# Substitutions in a minibinder against pimeloyl-ACP methyl ester carboxylesterase

The target was pimeloyl-ACP methyl ester carboxylesterase from Actinomycetes, possibly one domain of the full protein. Its site comprised helices and loops that presented hydrophobic side chains among acidic residues and accessible backbone groups.

Target sequence: MTEHFSHIVRGSGPGLLLAHGGGGSIEANYGPILDDLARTHTVVGPDYPGSGATPRRGPLDLDDLADGLVATAVSAGVERFTILGYSLGTAVAVRATTRHPSRVTGLVLTAGFAYPSHQMRLAVSVWRRLLSLGERELLARFVTYAAMGGGYLNALLASEVDAVLDGLVVPEGTPEQVDLVESVDTRAELGGVAVPALVIGTRQDLLAPVGLSRELADGIPGAGYVEIEAGHLMQVEARDAWLGEIRKFLAGVGG

Starting sequence of the 63-residue binder: KKRRKFRDKDNGREVDIEVDDDDDDLDDGILYVELYIYDGLYLFKYEVDDDDVLSFVSVRKIR

In the starting complex, binder strand residues D8, V15, Y46 and L54 gathered around target L157. Binder L35, I37, F44 and F56 lay along the target helix from S159 to V164, while Y36 and the loop residues Y38 and D39 reached the adjoining surface.

All structures and binding effects described here came from computation rather than measurement. Each trial was built on and compared with the working design, the best obtained up to that point.

## 1. Y36F

Y36F was expected to leave the strength of the complex essentially unchanged. Phenylalanine rested against target P32 and V236 as tyrosine had, suggesting that the hydroxyl at this strand 3 position contributed little in the starting design. The substitution was not kept.

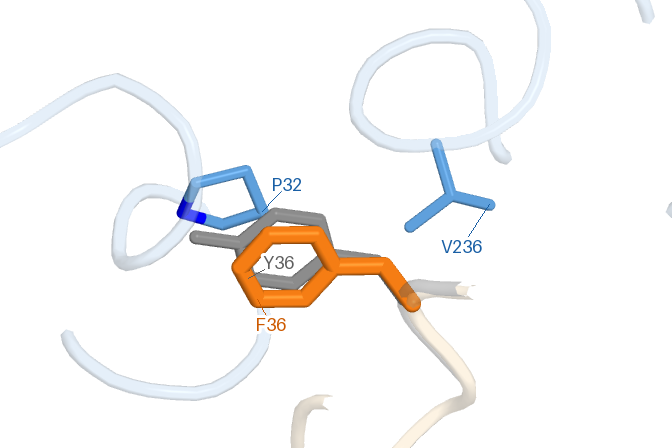
Y36F beside target P32 and V236, with the old side chain in gray, the new one in orange and target residues in blue. Throughout, dashed lines are the polar contacts of just the one model drawn; a bond that most other predictions lack is treated as absent in the text.

## 2. D39N

What D39N did, in the prediction, was leave binding about as it was. The neutral amide touched target G167 and V169 just as the aspartate had, so this loop contact did not seem to depend on charge. D39 was retained.

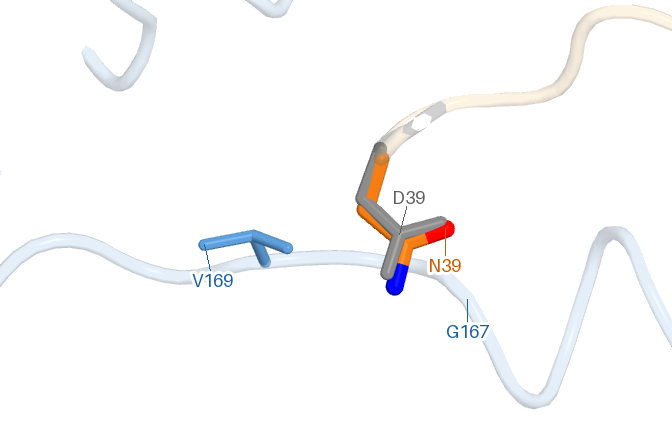
D39N with target G167 and V169.

## 3. D8E, Y36F and I37M

The D8E/Y36F/I37M variant looked like neither a better nor a worse predicted binder than the working design. In strand 1, E8 preserved the contact with target L157 and the hydrogen bond to the A158 backbone. In strand 3, F36 additionally reached target R239, whereas M37 kept target V164 but lost A163. These small differences may have been unimportant or may have cancelled, and none was adopted.

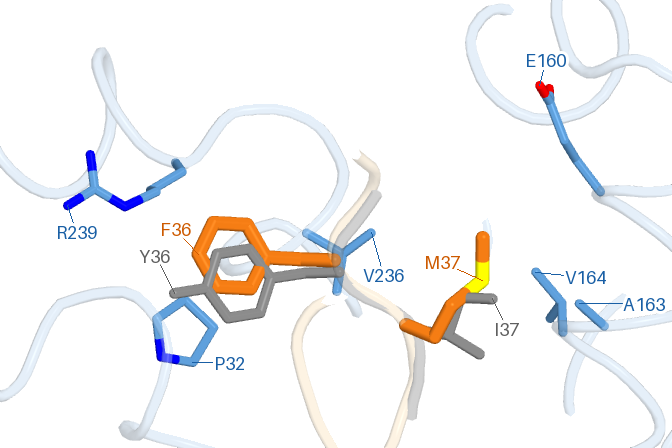
Y36F and I37M with target P32, A163, V164, V236 and R239.

## 4. D8W

The computed affinity of the D8W variant came out behind that of the working design. Tryptophan still leaned on target L157 but made no hydrogen bond to the A158 backbone. The lost bond, which a carboxylate can accept and an indole cannot, was a plausible cause, although bulk may also have mattered. D8 stayed.

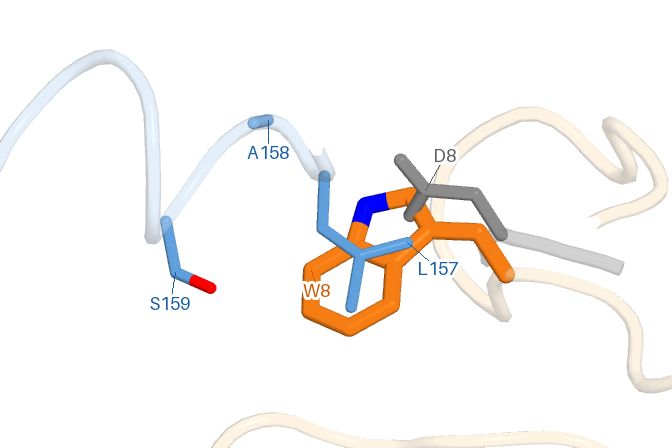
D8W with target L157, A158 and S159.

## 5. Y36L and Y38L

The Y36L/Y38L variant was set against the working design, and its predicted binding was inferior. L36 still met target P32 and V236. Y38 had contacted target V143, V164, G167, L168 and L233 and hydrogen-bonded to T144, whereas L38 made only packing contacts, with L233, Q235 and V236.

Binder F44 gained target S159, but binder D39 lost V169 and binder Y46 lost its bond to E160. The changes pointed toward position 38 without isolating it, and the pair was discarded.

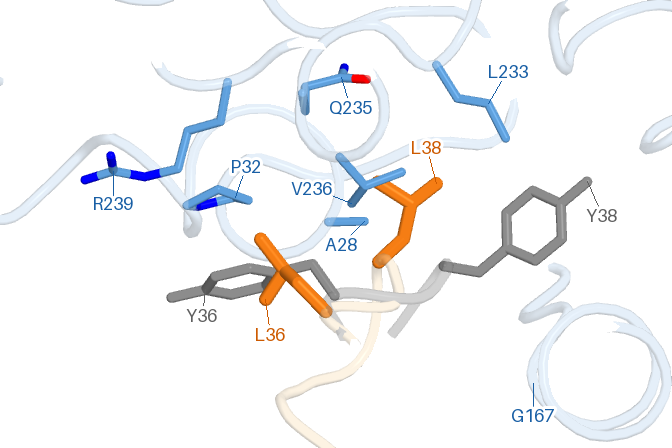
Y38L and Y36L with target P32, G167, L233, Q235 and V236.

## 6. D10R, Y36E and Y46H

Together, D10R, Y36E and Y46H appeared inconsequential for modelled binding. Loop residue D10 had only grazed target A158, while R10 lay against it and formed a salt bridge with target D162. E36 maintained contact with target P32 and V236. In strand 4, H46 stayed on target L157 but lacked the tyrosine's hydrogen bonds to S159 and E160. The salt bridge may have offset that loss. The starting sequence remained the working design.

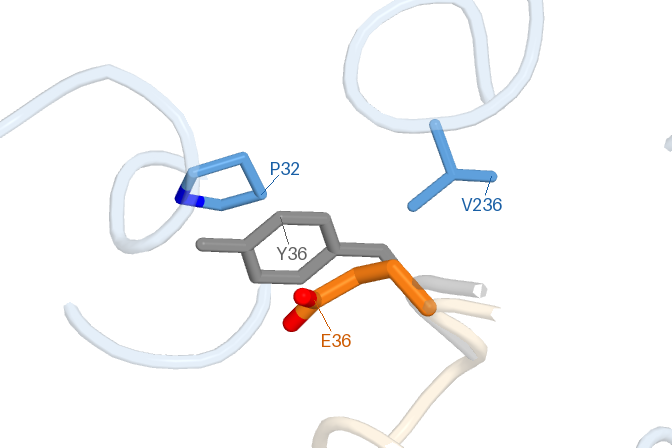
Y36E with target P32 and V236.

## 7. V33T and Y38N

V33T with Y38N was expected to strengthen the complex. V33 in strand 3 had scarcely reached target E160, but the similarly sized threonine offered a hydroxyl that hydrogen-bonded to it. N38 gave up the tyrosine's broad packing and its bonds to target T144, instead bonding to the G167 backbone and contacting V169.

Nearby, binder L35 gained target Y152, and binder Y36 bonded to the side chain and backbone of target E27. Binder D39 left G167 and V169, and binder Y46 lost its bond to E160. Small polar groups may have allowed a better overall fit, though neither substitution was tested alone. Both entered the working design.

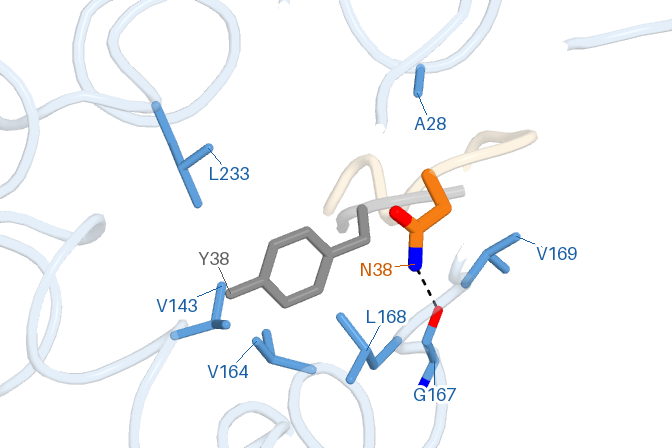
Y38N with target V143, V164, G167, L168, V169 and L233.

## 8. L35I and F56T

The effect of L35I with F56T was to reduce predicted binding. Isoleucine, which branches closer to the backbone than leucine, kept target E160 but lost Y152. In strand 5, T56 retained contact with target S159 and added a hydrogen bond to it.

Binder Y36 gained target R239 but lost G31 and its bonds to E27, while binder Y46 recovered its bond to E160. The new hydrogen bonds apparently did not repay the losses, and neither substitution was kept.

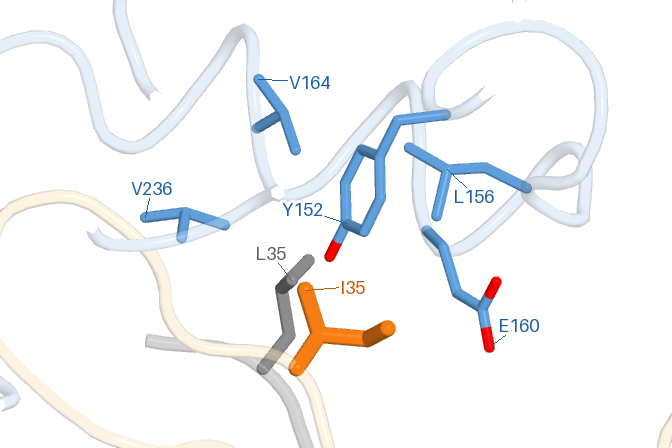
L35I with target Y152, L156, E160, V164 and V236.

## 9. Y36F and N38L

The Y36F/N38L variant looked like a far worse binder than the working design in the prediction. F36 kept target P32 and V236 but lost G31 and the hydrogen bonds to E27. L38 exchanged the bond to target G167 and contact with V169 for packing against A28, L233 and Q235, and binder L35 lost target Y152.

Y36F had been neutral in trial 1, but the tyrosine had not then engaged E27, so either substitution could have contributed here. Both were dropped.

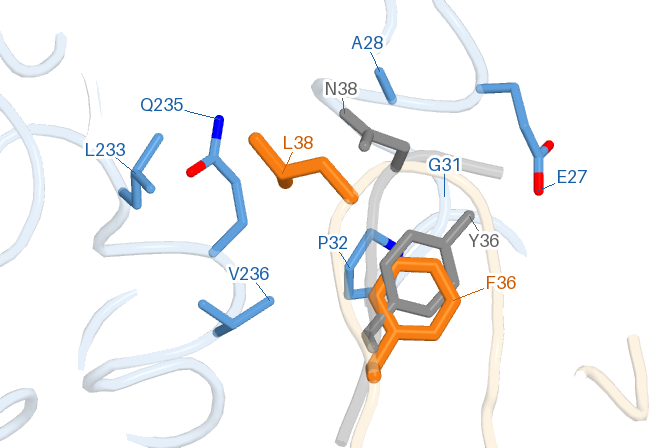
Y36F and N38L with target E27, A28, G31, P32, L233, Q235 and V236.

## 10. D8I, L35R and Y36I

The computed affinity of the D8I/L35R/Y36I variant fell far behind that of the working design. The binder could not be placed reliably, so its new contacts were unknown. The substitutions removed groups that had hydrogen-bonded to target A158 and E27, and put a long, charged side chain where leucine had met target Y152 and E160. Any of these might have been costly, and none was retained.

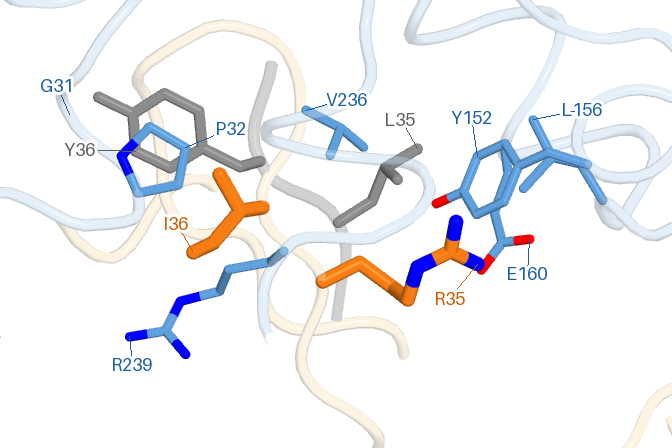
Y36I and L35R, overlaid on the working design's pose, with target G31, P32, Y152, E160 and V236.

## 11. D39L, F44I and F56K

Compared with the working design, the D39L/F44I/F56K variant showed greatly inferior predicted binding. No dependable arrangement of the complex emerged. D39 had only brushed target E27, whereas F44 in strand 4 had covered target S159, E160 and A163, and F56 had rested on S159. Removing the aromatic faces from this helix was a possible cause, but an effect of leucine in the loop could not be excluded. The variant was set aside.

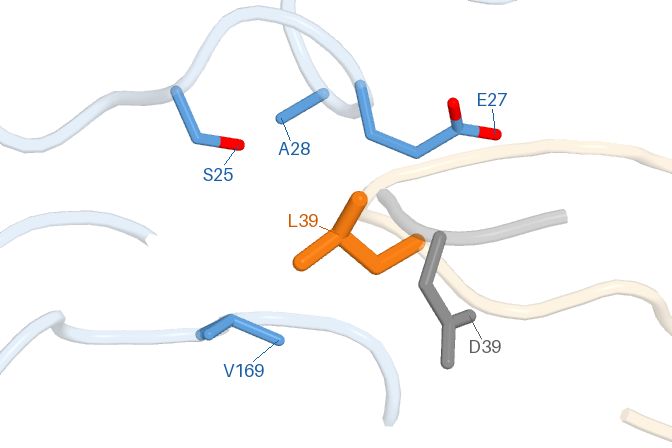
D39L with target S25, E27, A28 and V169.

## 12. Y36A and F56V

Y36A with F56V appeared highly detrimental to modelled binding. The variant's position on the target was uncertain, leaving only the former contacts as a guide. Alanine was probably too short to replace tyrosine against target E27, G31, P32 and V236, and valine offered less surface than phenylalanine to target S159. Both aromatic residues were retained.

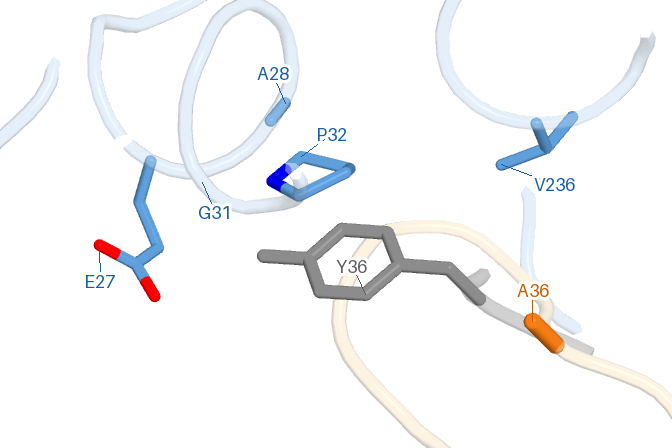
Y36A with target E27, A28, G31, P32 and V236.

## 13. D10L and N38H

D10L with N38H was expected to weaken the complex severely. L10 made fuller contact with target A158. H38 bonded to the backbone of target V164 instead of G167, and lay against G167 and L168 instead of V169. Binder L35 gained target L156, while binder Y36 lost its bonds to target E27. The larger imidazole may have shifted the loop unfavorably, although its effect was not separated from that of D10L. Neither was adopted.

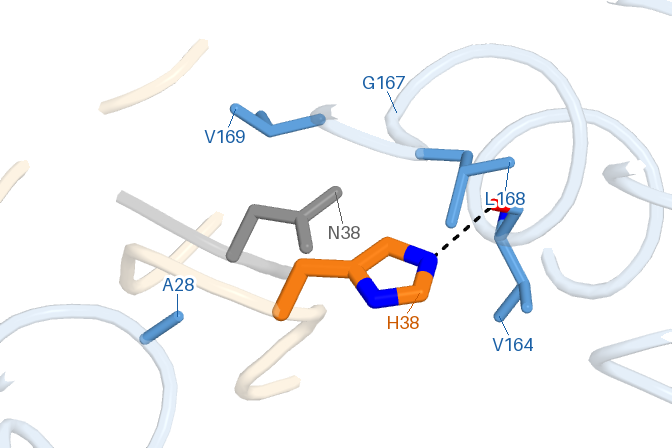
N38H with target A28, V164, G167, L168 and V169.

## 14. R3L, D10A and K61R

What R3L, D10A and K61R did together was boost predicted binding. Positions 3 in strand 1 and 61 in strand 5 had no persistent target contact before or after, and A10 only skimmed target A158, as D10 had. The contacts did not explain the gain. All three substitutions were carried forward.

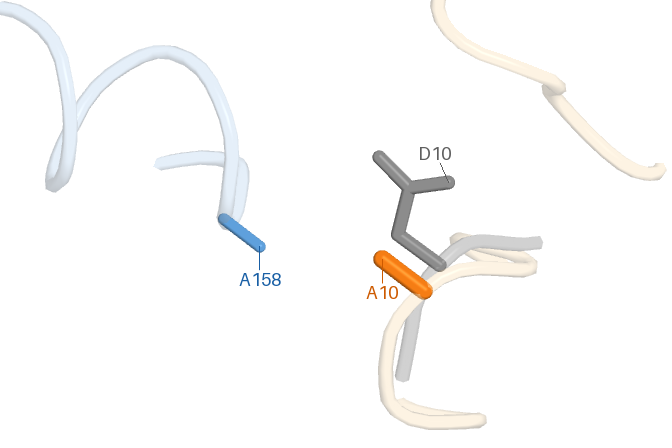
D10A with target A158.

## 15. L54Q

The L54Q variant looked like a much worse predicted binder than the working design. L54 in strand 5 had belonged to the cluster around target L157, and with glutamine there the binder had no well-defined placement. This single substitution suggested a need for a hydrophobic side chain, whether to cover L157 or to support the binder's own fold. Leucine was kept.

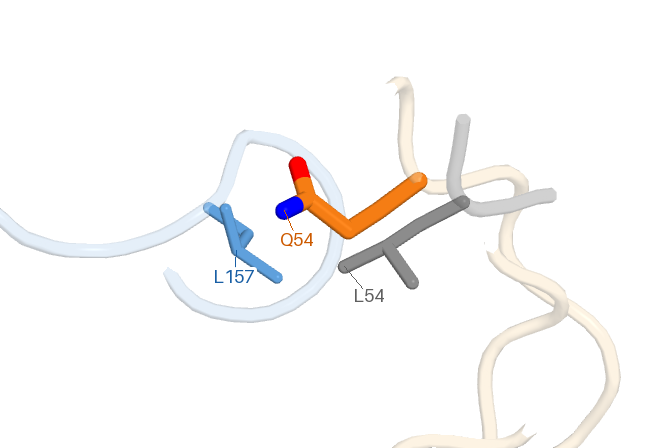
L54Q with target L157.

## 16. D39G

The computed affinity of the D39G variant came out ahead of that of the working design. Aspartate had made marginal contact with target E27, and glycine lightly approached E27, A28, G31 and P32. Binder R61 now formed a salt bridge with E27, while binder Y36 lost G31 and its bonds to E27.

Removing a carboxylate near E27 may have relieved repulsion, and glycine may also have eased the loop's turn. Charge removal had been neutral in trial 2, but position 39 had then faced target G167 and V169. D39G joined the working design.

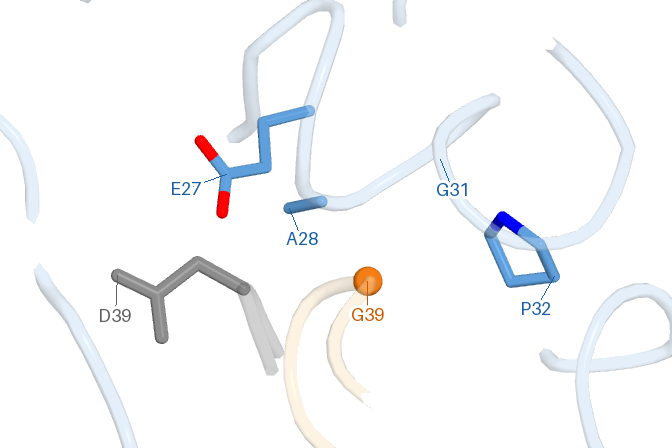
D39G with target E27, A28, G31 and P32.

## 17. D8Y, E34D and G39R

The D8Y/E34D/G39R variant was set against the working design, and its predicted binding was far inferior. Its bound geometry was too uncertain to assign contacts. D8Y removed the carboxylate that had bonded to target A158, and G39R put a large side chain close to the target surface. E34 in strand 3 had made no lasting target contact, but aspartate generally suits strands less well. The cause remained unresolved, and the variant was discarded.

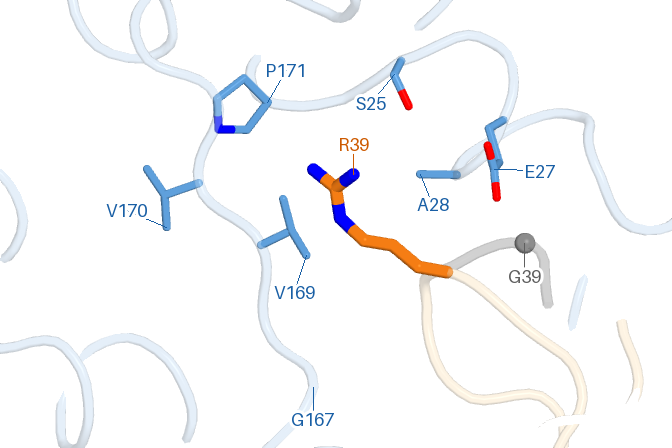
G39R, overlaid on the working design's pose, with target S25, E27, A28, G167 and V169.

## 18. F56Y

F56Y appeared inconsequential for predicted binding. Tyrosine lay against target S159 as phenylalanine had, with no new hydrogen bond to the target, suggesting that the ring supplied the useful contact. F56 was retained.

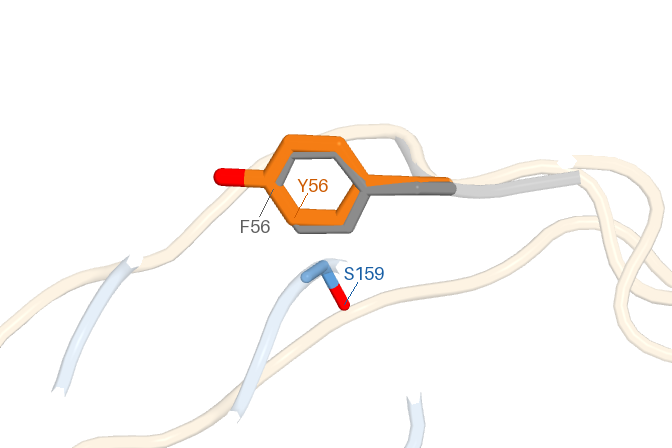
F56Y with target S159.

## Final design and preferences of the target

The best design was the one from trial 16, carrying R3L, D10A, V33T, Y38N, D39G and K61R. It was predicted to bind far better than the starting design, and its interface was modelled with confidence.

Final sequence: KKLRKFRDKANGREVDIEVDDDDDDLDDGILYTELYINGGLYLFKYEVDDDDVLSFVSVRRIR

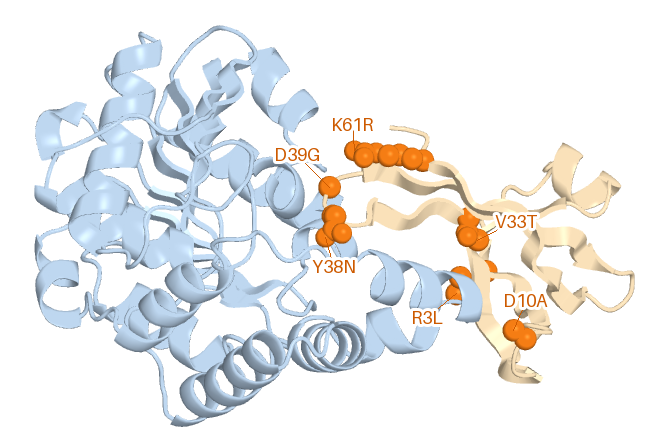
The whole final complex, with the target in pale blue, the binder in pale orange and side chains that differ from the start as orange spheres.

The predictions favored hydrophobic cover for target L157, supplied by binder V15, Y46 and L54, with the clearest evidence at position 54. Beside this cluster, they favored an acidic residue at binder position 8 to bond with the target A158 backbone. Binder R13 bonded to the target N154 backbone but, like V15, was never varied.

Along the target's S159–A163 surface, the preferred design placed aromatic rings at binder positions 44 and 56, isoleucine at 37 and a leucine at 35 that also reached target Y152. Small polar residues at 33 and 38, bonding to target E160 and the G167 backbone, were favored as a pair. Position 36 covered target P32 and V236 and tolerated phenylalanine or, in combination, glutamate in the starting background. Near target E27, the predictions favored glycine at 39, with arginine at 61 providing a salt bridge.

The clearest substitutions to avoid were L54Q and D8W, each unfavorable alone. Leucine or histidine at 38, leucine or arginine at 39, aliphatic residues at 36, replacement of L35 and loss of the ring at 44 or 56 also accompanied weaker predicted binding, but were tested only in combinations.